Scientist: A tryptophan, flanked by arginines and nonpolar side chains, marks this site on a 2Fe-2S ferredoxin from Photorhabdus.

The target sequence is: MQHLVTLRNTIMTISLRGHHLLCMLTYAGNGYTPGFIENYNKIIPRIRDEDILIVAGPDDVCAPLLGEDNPHCLGESVIIRDSHALEAVGTLMGRSVEIGHRLRLDSAYFRQARWAFGRGIVRGACVGCEWELLCTRIAADDYSSTLLKLSDGKS

The starting minibinder, 69 residues long, is: MRREEIIRIIRYFLVEELGVDPEDFERYAARFTEKQLEFFARFYGRLENEEDRELFAEFLLNVIENYLN

This is the structural model for those sequences.
Amino acid sequence: MQHLVTLRNTIMTISLRGHHLLCMLTYAGNGYTPGFIENYNKIIPRIRDEDILIVAGPDDVCAPLLGEDNPHCLGESVIIRDSHALEAVGTLMGRSVEIGHRLRLDSAYFRQARWAFGRGIVRGACVGCEWELLCTRIAADDYSSTLLKLSDGKS
Amino acid sequence: MRREEIIRIIRYFLVEELGVDPEDFERYAARFTEKQLEFFARFYGRLENEEDRELFAEFLLNVIENYLN
């Protein structure tokens, strides 16, 4: 029991808003500011190893943008995209995914989500996103330039 | 694709290919929502090869495993 208590005390949590559950699939080091990119680069390696808490509004990825003038992450269009993304992710996982839920994401999820993303069946959240065409090209290139890597057991 | 058709397809993957108990399948199928069935149909319609079919089968298992939790 002491070992389990110690493990629980070291487990970290990443807060993510809905559309970041899809955007992370295609993240290739591009972003709004150098600070945003630096932060996202640090978060991506943790995604597979840590609990994900679903939040409304700005999340750990957004944090560097909150000090900027008129931050994009507070826009109404981004909130609508979050809602669409949570619906899509919930469908992929076969259960409701809502604000306040905790998730663990594994290689099986990433494979399924990337497949579905590349086929255009979970991209309702991408409508109106300035990165939409870039993400389409990244998926078409089989995610080769992305920072989120699948396990060595990937076929 | 009609509801009955997609359910037959899902039954084939889960019961015939993966060995899910038919009685358990009937319980799972009763819980599929219209949105889920539409998604299953779109997923199935985009399968191009055997690797895609294996991914679809794995996806279906994940869906029904969540009904057990």
């Amino acid at each position: 029991m002491q070992h389990l208590v110690t493990l629980r005390n070291t487990i970290m949590t990443i807060s993510l808003r809905g559309h970041h559950l899809l955007c992370m699939l295609t993240y290739a080091g591009n972003g709004y500011t150098p600070g945003f990119i630096e932060n996202y680069n640090k978060i991506i390696p943790r995604i597979r190893d840590e609990d994900i808490l679903i939040v409304a509004g700005p999340d750990d990825v957004c944090a560097p943008l909150l000090g900027e003038d008129n931050p994009h992450c507070l826009g109404e269009s981004v909130i609508i995209r979050d809602s669409h993304a949570l619906e899509a992710v919930g469908t992929l996982m076969g259960r409701s995914v809502e604000i306040g839920h905790r998730l663990r994401l594994d290689s099986a999820y990433f494979r399924q989500a990337r497949w579905a993303f590349g086929r255009g069946i979970v991209r309702g959240a991408c409508v109106g996103c300035e990165w939409e065409l870039l993400c389409t090209r990244i998926a078409a290139d089989d995610y080769s330039s992305t920072l989120l890597k699948l396990s060595d057991g990937k076929s | 694709m009609r509801r009955e058709e997609i359910i037959r397809i899902i039954r084939y993957f889960l019961v015939e290919e993966l060995g899910v108990d038919p009685e358990d399948f009937e319980r799972y199928a009763a819980r599929f929502t219209e949105k889920q069935l539409e998604f299953f149909a779109r997923f199935y319609g985009r399968l191009e090869n055997e690797e895609d079919r294996e991914l679809f089968a794995e996806f279906l298992l994940n869906v029904i495993e969540n009904y057990l939790n």

How do they meet?

Colleague: All the structures and binding outcomes here are computed, and none is a measurement. The binder's third and fourth helices lie against target Trp115 and its neighbors Arg119 and Ile121, and extend across the target stretch from Glu87 to Arg95.

Scientist: The first design carries the binder replacements Leu55Ala and Asn66Tyr. Leu55 rests against target Gln112 and Trp115, while Asn66 touches target Arg95 and hydrogen-bonds to the Met93 backbone. What happens?

Colleague: The pair is predicted to weaken binding. No reliable pose emerges, so the cause is uncertain: alanine may leave a gap, or tyrosine may fit poorly.

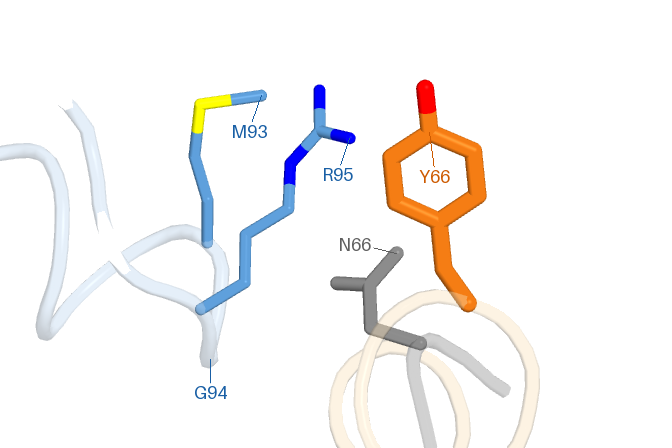
Asn66Tyr is overlaid on the earlier pose near target Met93, Gly94 and Arg95, with the old side chain gray, the new one orange and target residues blue. These views use one predicted model apiece and draw its polar contacts as dashes; the text goes by what most predictions agree on, which may be fewer bonds.

Scientist: What about Ile9Val, in the first helix, where Ile9 has no lasting contact with the target?

Colleague: The predicted effect is neutral, so the starting sequence remains the working design. Valine also stays off the target. A backbone hydrogen bond appears between binder Arg46 and target Arg119, without evident benefit.

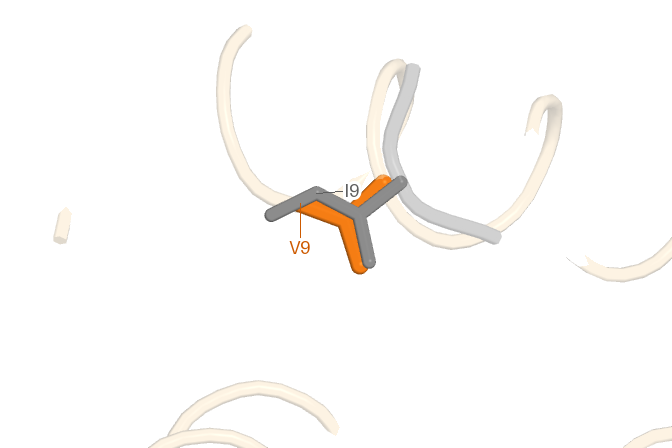
Ile9Val is shown with no target residue near enough to draw.

Scientist: Binder Asp52 lies against target Trp115, hydrogen-bonds to it and forms a salt bridge with Arg119. How does Asp52Glu fare?

Colleague: It underperforms in silico, and the binder cannot be placed with confidence. The charge is unchanged, so the extra methylene may carry the carboxylate past the spot where it meets both partners.

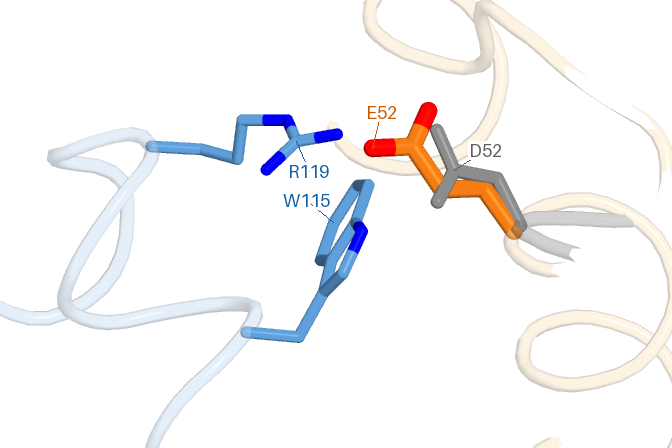
Asp52Glu is overlaid on the earlier pose beside target Trp115 and Arg119.

Scientist: And Phe43Met? That binder ring sits against target Trp115 and Ile121.

Colleague: This is predicted to stabilize the complex greatly, and it enters the working design. Methionine touches the same residues, perhaps fitting them better because it can flex. Binder Arg46 gains a backbone hydrogen bond to target Arg119, while binder Arg42 loses its bond to the Ile121 backbone.

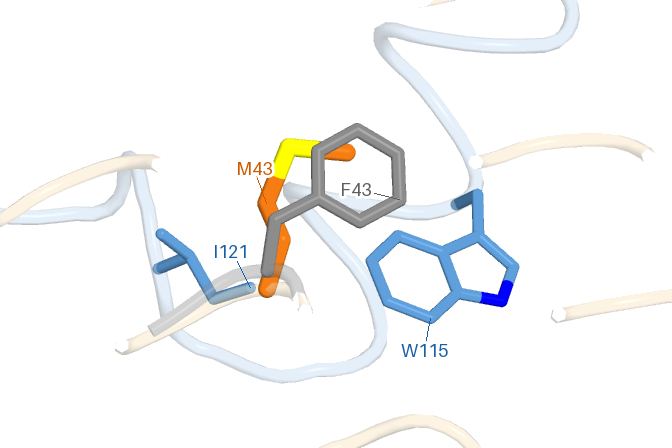
Phe43Met is shown with target Trp115 and Ile121.

Scientist: What does Met43Ile do at that same spot, against target Trp115 and Ile121?

Colleague: It is computed to be strongly unfavorable, with no trustworthy pose. Being nonpolar is apparently not enough, and isoleucine's branch near the backbone may be awkward here.

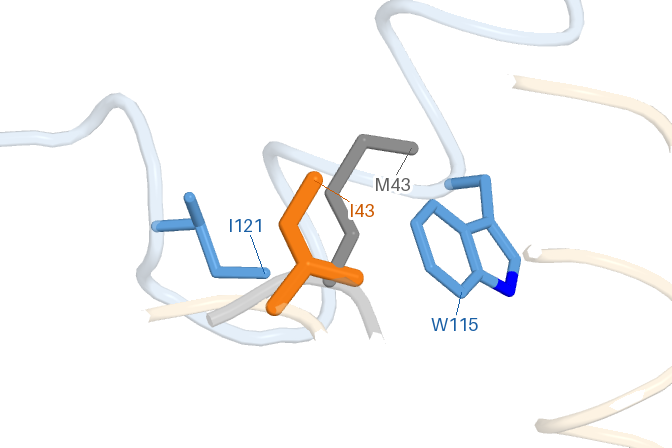
Met43Ile appears beside target Trp115 and Ile121.

Scientist: Next come Leu55Gly and Phe59Tyr. Leu55 contacts target Gln112 and Trp115, and Phe59 contacts target Leu92 and Gln112.

Colleague: Together they are predicted to destabilize the complex severely, leaving its arrangement uncertain. Glycine removes a side chain and tends to loosen helices, while tyrosine may bury a hydroxyl. Either could be responsible.

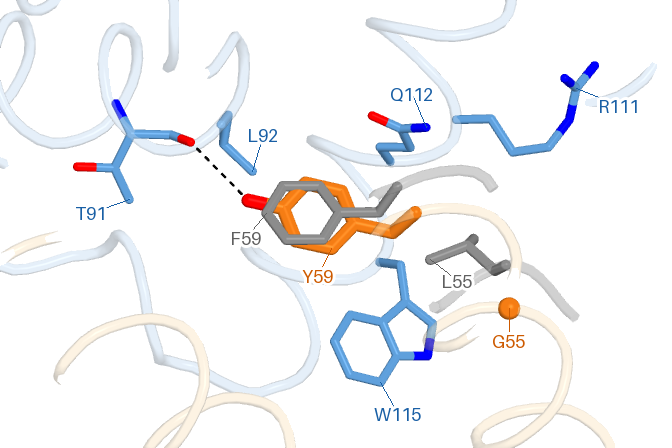
Phe59Tyr and Leu55Gly are shown with target Thr91, Leu92, Arg111, Gln112 and Trp115.

Scientist: Suppose Asp52Asn comes with Leu55Ile. Asp52 engages target Trp115 and Arg119, and Leu55 meets target Gln112 and Trp115.

Colleague: The predicted effect is strongly negative, with no dependable pose to inspect. Neutral asparagine cannot form the salt bridge, which is a plausible cause, though this design does not separate the replacements.

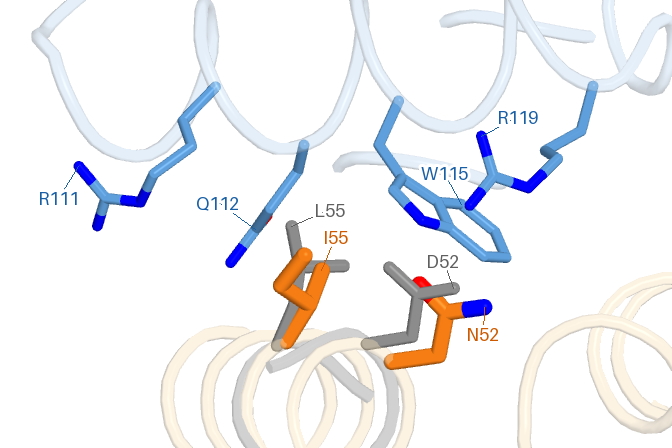
Leu55Ile and Asp52Asn are overlaid on the earlier pose near target Arg111, Gln112, Trp115 and Arg119.

Scientist: How about Arg46Glu with Phe59Ile? Arg46 lies along target Trp115, Arg119 and Ile121, hydrogen-bonding to Arg119, and Phe59 touches target Leu92 and Gln112.

Colleague: This design outperforms in silico, and both replacements are kept. The new residues have the same neighbors, though Glu46 hydrogen-bonds only through its backbone. An acid probably suits the vicinity of Arg119 better than another positive charge, but the smaller Ile59 may also contribute. Binder Phe39 shifts from target Leu92 and Val122 to Ala88, binder Phe40 reaches target Thr91, and binder Arg42 bonds to the target's Gly120 backbone.

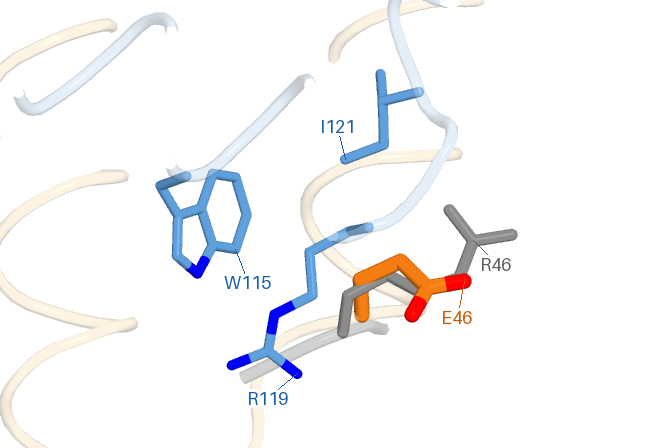
Arg46Glu is shown with target Trp115, Arg119 and Ile121.

Scientist: Then take Phe39Ile and Glu46Asp. Phe39 covers target Ala88, Thr91 and Ile121, while Glu46 spans target Trp115, Arg119 and Ile121.

Colleague: They are predicted to weaken binding sharply. Ile39 retains only Thr91, and Asp46 only Arg119. Both side chains seem too short to cover the nonpolar surface around Ile121.

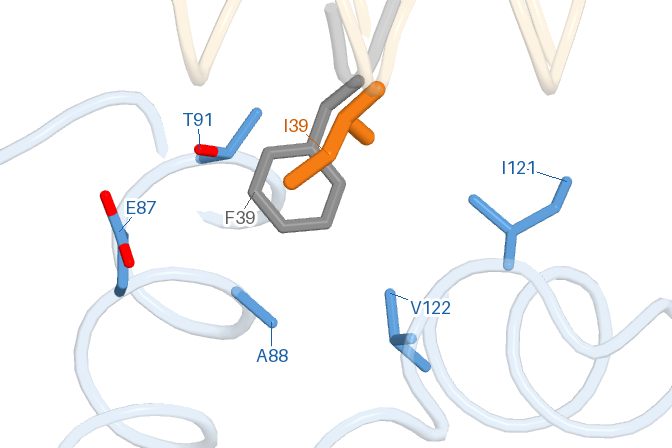
Phe39Ile appears with target Glu87, Ala88, Thr91, Ile121 and Val122.

Scientist: What of Leu55Ile with Ile64Val? Leu55 now touches target Arg111, Gln112 and Trp115, and Ile64 has no consistent target partner.

Colleague: The combination is computed to be favorable and becomes the working design. Ile55 keeps Gln112 and Trp115, and Val64 stays off the target. The contacts don't explain the gain, since binder Glu46 and Glu48 actually lose polar links to target Arg119. Still, Ile55 is acceptable here, which casts suspicion on Asp52Asn in the earlier pairing.

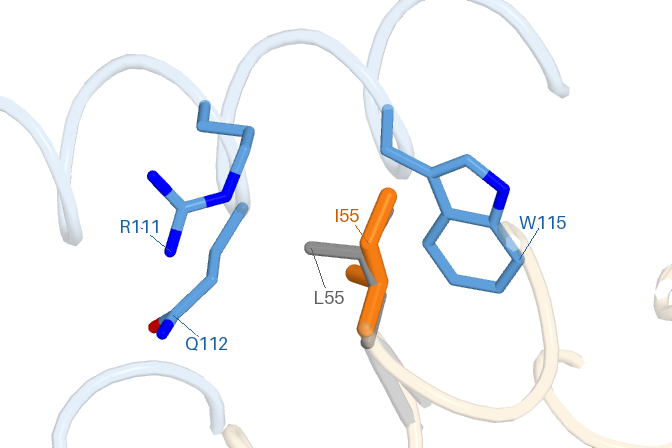
Leu55Ile is shown with target Arg111, Gln112 and Trp115.

Scientist: Now consider Ile59Leu and Asn66Glu. Ile59 meets target Leu92, Gln112 and Trp115, while Asn66 bonds to the target's Met93 backbone and touches Arg95.

Colleague: That design underperforms badly in silico. Leu59 loses Trp115, and Glu66 stays by Arg95 but loses the hydrogen bond. Both losses may matter. Unlike an amide, a carboxylate cannot donate a hydrogen bond to a backbone carbonyl.

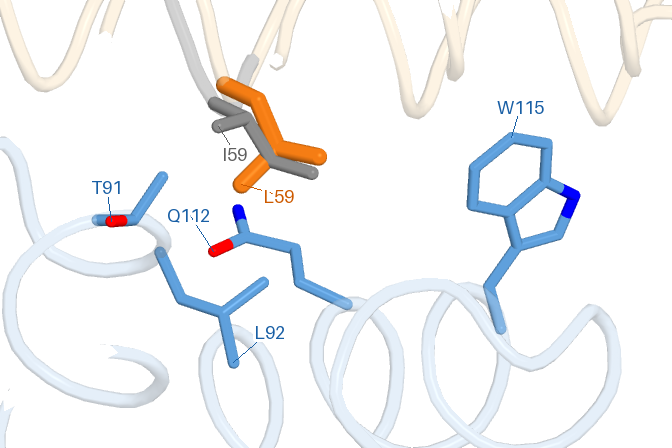
Ile59Leu appears among target Thr91, Leu92, Gln112 and Trp115.

Scientist: And Leu18Gly? Leu18 is in the binder's first helix, with no persistent target contact.

Colleague: Predicted binding is essentially unchanged, probably because the position remains outside the interface. The working design keeps leucine.

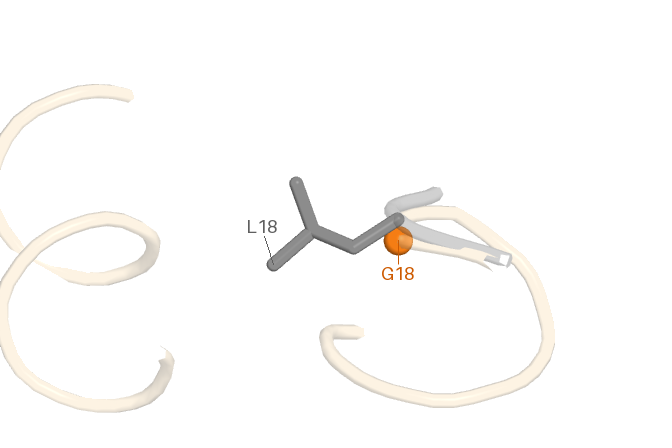
Leu18Gly is shown with no target residue within drawing range.

Scientist: Another design pairs Arg42Leu with Asn62Thr. Arg42 leans on target Ile121 and bonds to the Gly120 and Ile121 backbones. Asn62 touches target Met93 and bonds to Gln112 and the Leu92 backbone.

Colleague: The predicted effect is negative. Leu42 merely grazes Ile121, and Thr62 keeps only the Gln112 bond. Losing these holds on the target's backbone is the likely cost.

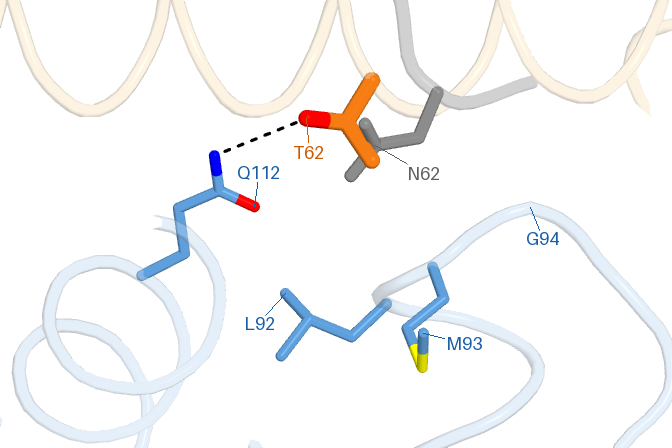
Asn62Thr is shown with target Leu92, Met93, Gly94 and Gln112.

Scientist: What does Asn62Thr do alone, starting from those same contacts with target Leu92, Met93 and Gln112?

Colleague: It too is predicted to destabilize the complex, so Asn62 stays. Threonine again bonds only to Gln112 and seems too short to reach the Leu92 backbone. The separate effect of Arg42Leu remains unknown.

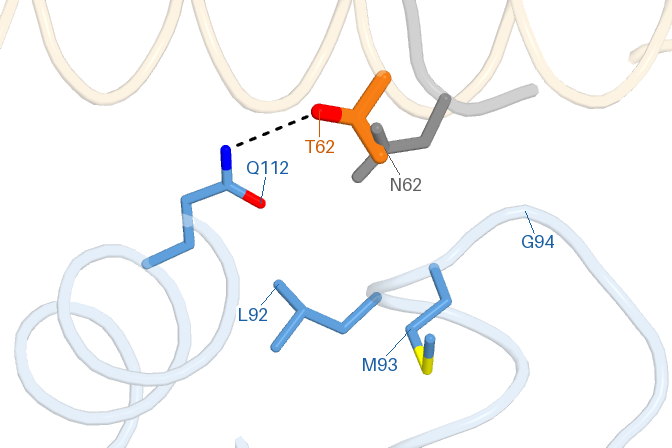
Asn62Thr appears beside target Leu92, Met93, Gly94 and Gln112.

Scientist: Binder Val63 just brushes target Gly94. How does Val63Ile compare?

Colleague: It is predicted to strengthen binding and is carried forward. Isoleucine also only skims Gly94, so the contacts offer no explanation. Its greater tendency to form helices is one possibility.

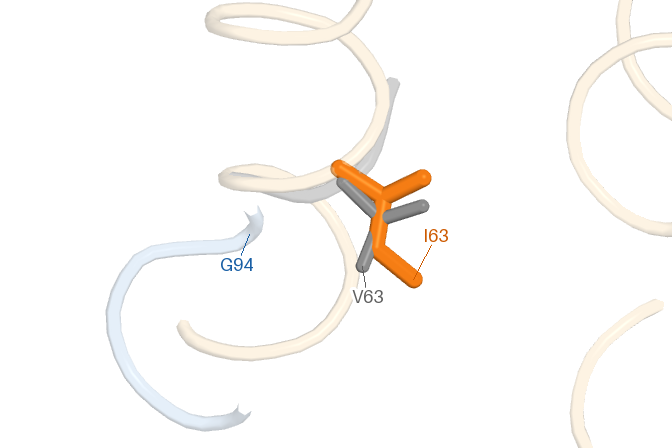
Val63Ile is shown next to target Gly94.

Scientist: What about Arg42Glu with Ile55Tyr? Arg42 touches target Ile121 and bonds to its backbone, and Ile55 rests on target Gln112 and Trp115.

Colleague: The pair is computed to be unfavorable. Tyr55 adds contact with target Arg111, and binder Glu48 regains its salt bridge to target Arg119, but Glu42 loses the backbone bond. That loss, or tyrosine's bulk, may outweigh the additions.

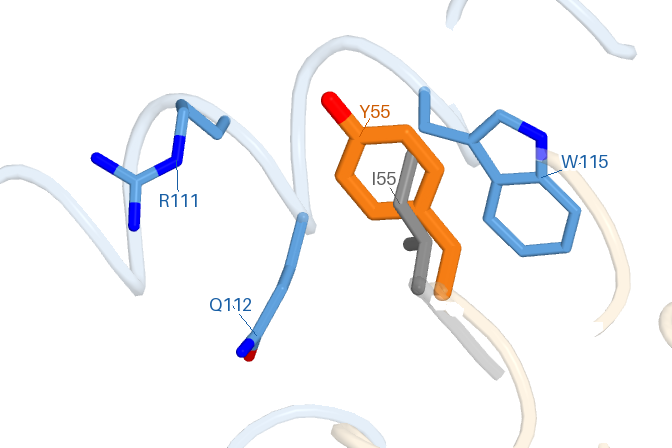
Ile55Tyr appears with target Arg111, Gln112 and Trp115.

Scientist: And Phe39Ile with Asn66Gln? Phe39 now spreads over target Glu87, Ala88, Thr91, Ile121 and Val122, while Asn66 still engages the target's Met93 backbone and Arg95.

Colleague: These are predicted to weaken binding. Ile39 again reaches only Thr91, and Gln66 keeps Arg95 without the Met93 bond. The ring's breadth and the amide's exact reach may both count.

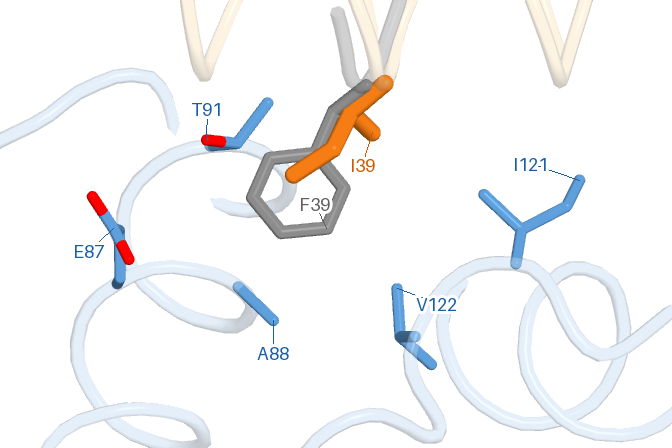
Phe39Ile is shown among target Glu87, Ala88, Thr91, Ile121 and Val122.

Scientist: Asp52Phe puts a ring where the binder's aspartate hydrogen-bonds to target Trp115 and pairs with Arg119. What follows?

Colleague: The predicted effect is strongly negative. Phenylalanine touches both residues but makes neither polar interaction, and a new salt bridge from binder Glu46 to Arg119 apparently cannot compensate. Taken with the glutamate and asparagine designs, this suggests that both charge and length matter.

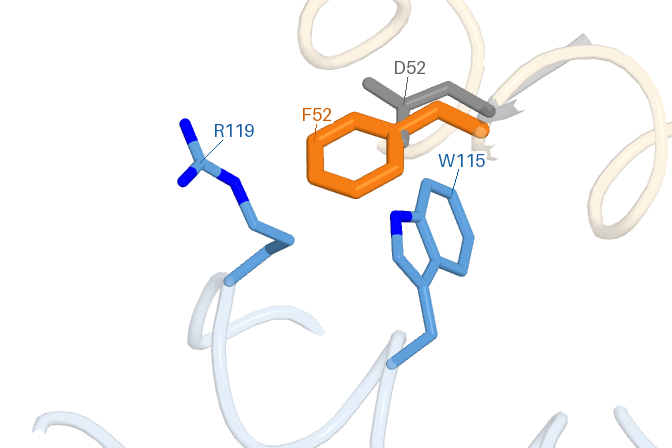
Asp52Phe appears beside target Trp115 and Arg119.

Scientist: How do Met43Leu and Ile63Val fare? Met43 sits against target Trp115 and Ile121, and Ile63 lightly touches target Gly94.

Colleague: They are computed to be highly unfavorable. Both positions keep their partners, although binder Gln36 loses target Thr91 and binder Phe39 trades target Glu87 and Ala88 for Leu92. Branched leucine may fit less well than methionine, but the design also undoes the favorable Val63Ile, so the cause may be shared.

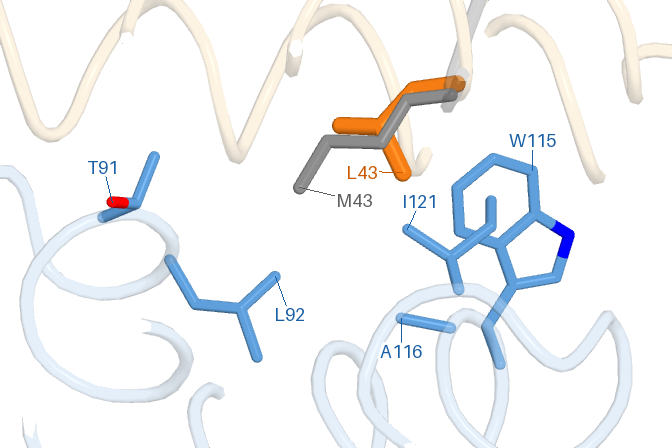
Met43Leu is shown with target Thr91, Leu92, Trp115, Ala116 and Ile121.

Scientist: Which design comes out best overall?

Colleague: The one carrying Phe43Met, Arg46Glu, Leu55Ile, Phe59Ile, Val63Ile and Ile64Val. It far outperforms the start in silico, and its interface is modelled with confidence.

Its sequence is: MRREEIIRIIRYFLVEELGVDPEDFERYAARFTEKQLEFFARMYGELENEEDREIFAEILLNIVENYLN

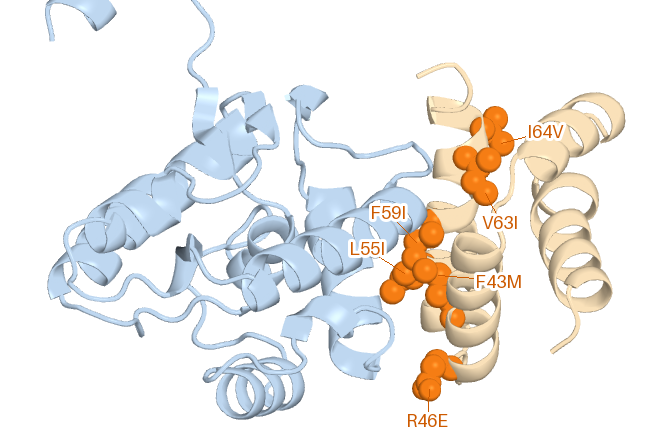
The whole final complex is shown with the target pale blue, the binder pale orange and side chains that differ from the start as orange spheres.

Scientist: So what does this target want from a binder?

Colleague: The predictions favor well-fitted nonpolar side chains around target Trp115, Ile121 and Leu92. On the binder, that means flexible methionine at 43, a broad aromatic ring at 39, and isoleucines at 55 and 59, although the evidence for 39, 55 and 59 comes from paired replacements. Isoleucine is also preferred at 63, on the rim.

They also favor polar groups of the proper length. Binder Asp52 joins target Trp115 and Arg119, with binder Glu46 alongside, while binder Arg42, Asn62 and Asn66 hydrogen-bond to the target's backbone.

They argue against lengthening or removing the acid at 52, branched or aromatic residues at 43, and threonine at 62. More tentatively, they discourage shortening 39 or 46, tiny or bulky residues at 55, leucine or tyrosine at 59, and giving up the backbone hydrogen bonds made from 42 and 66.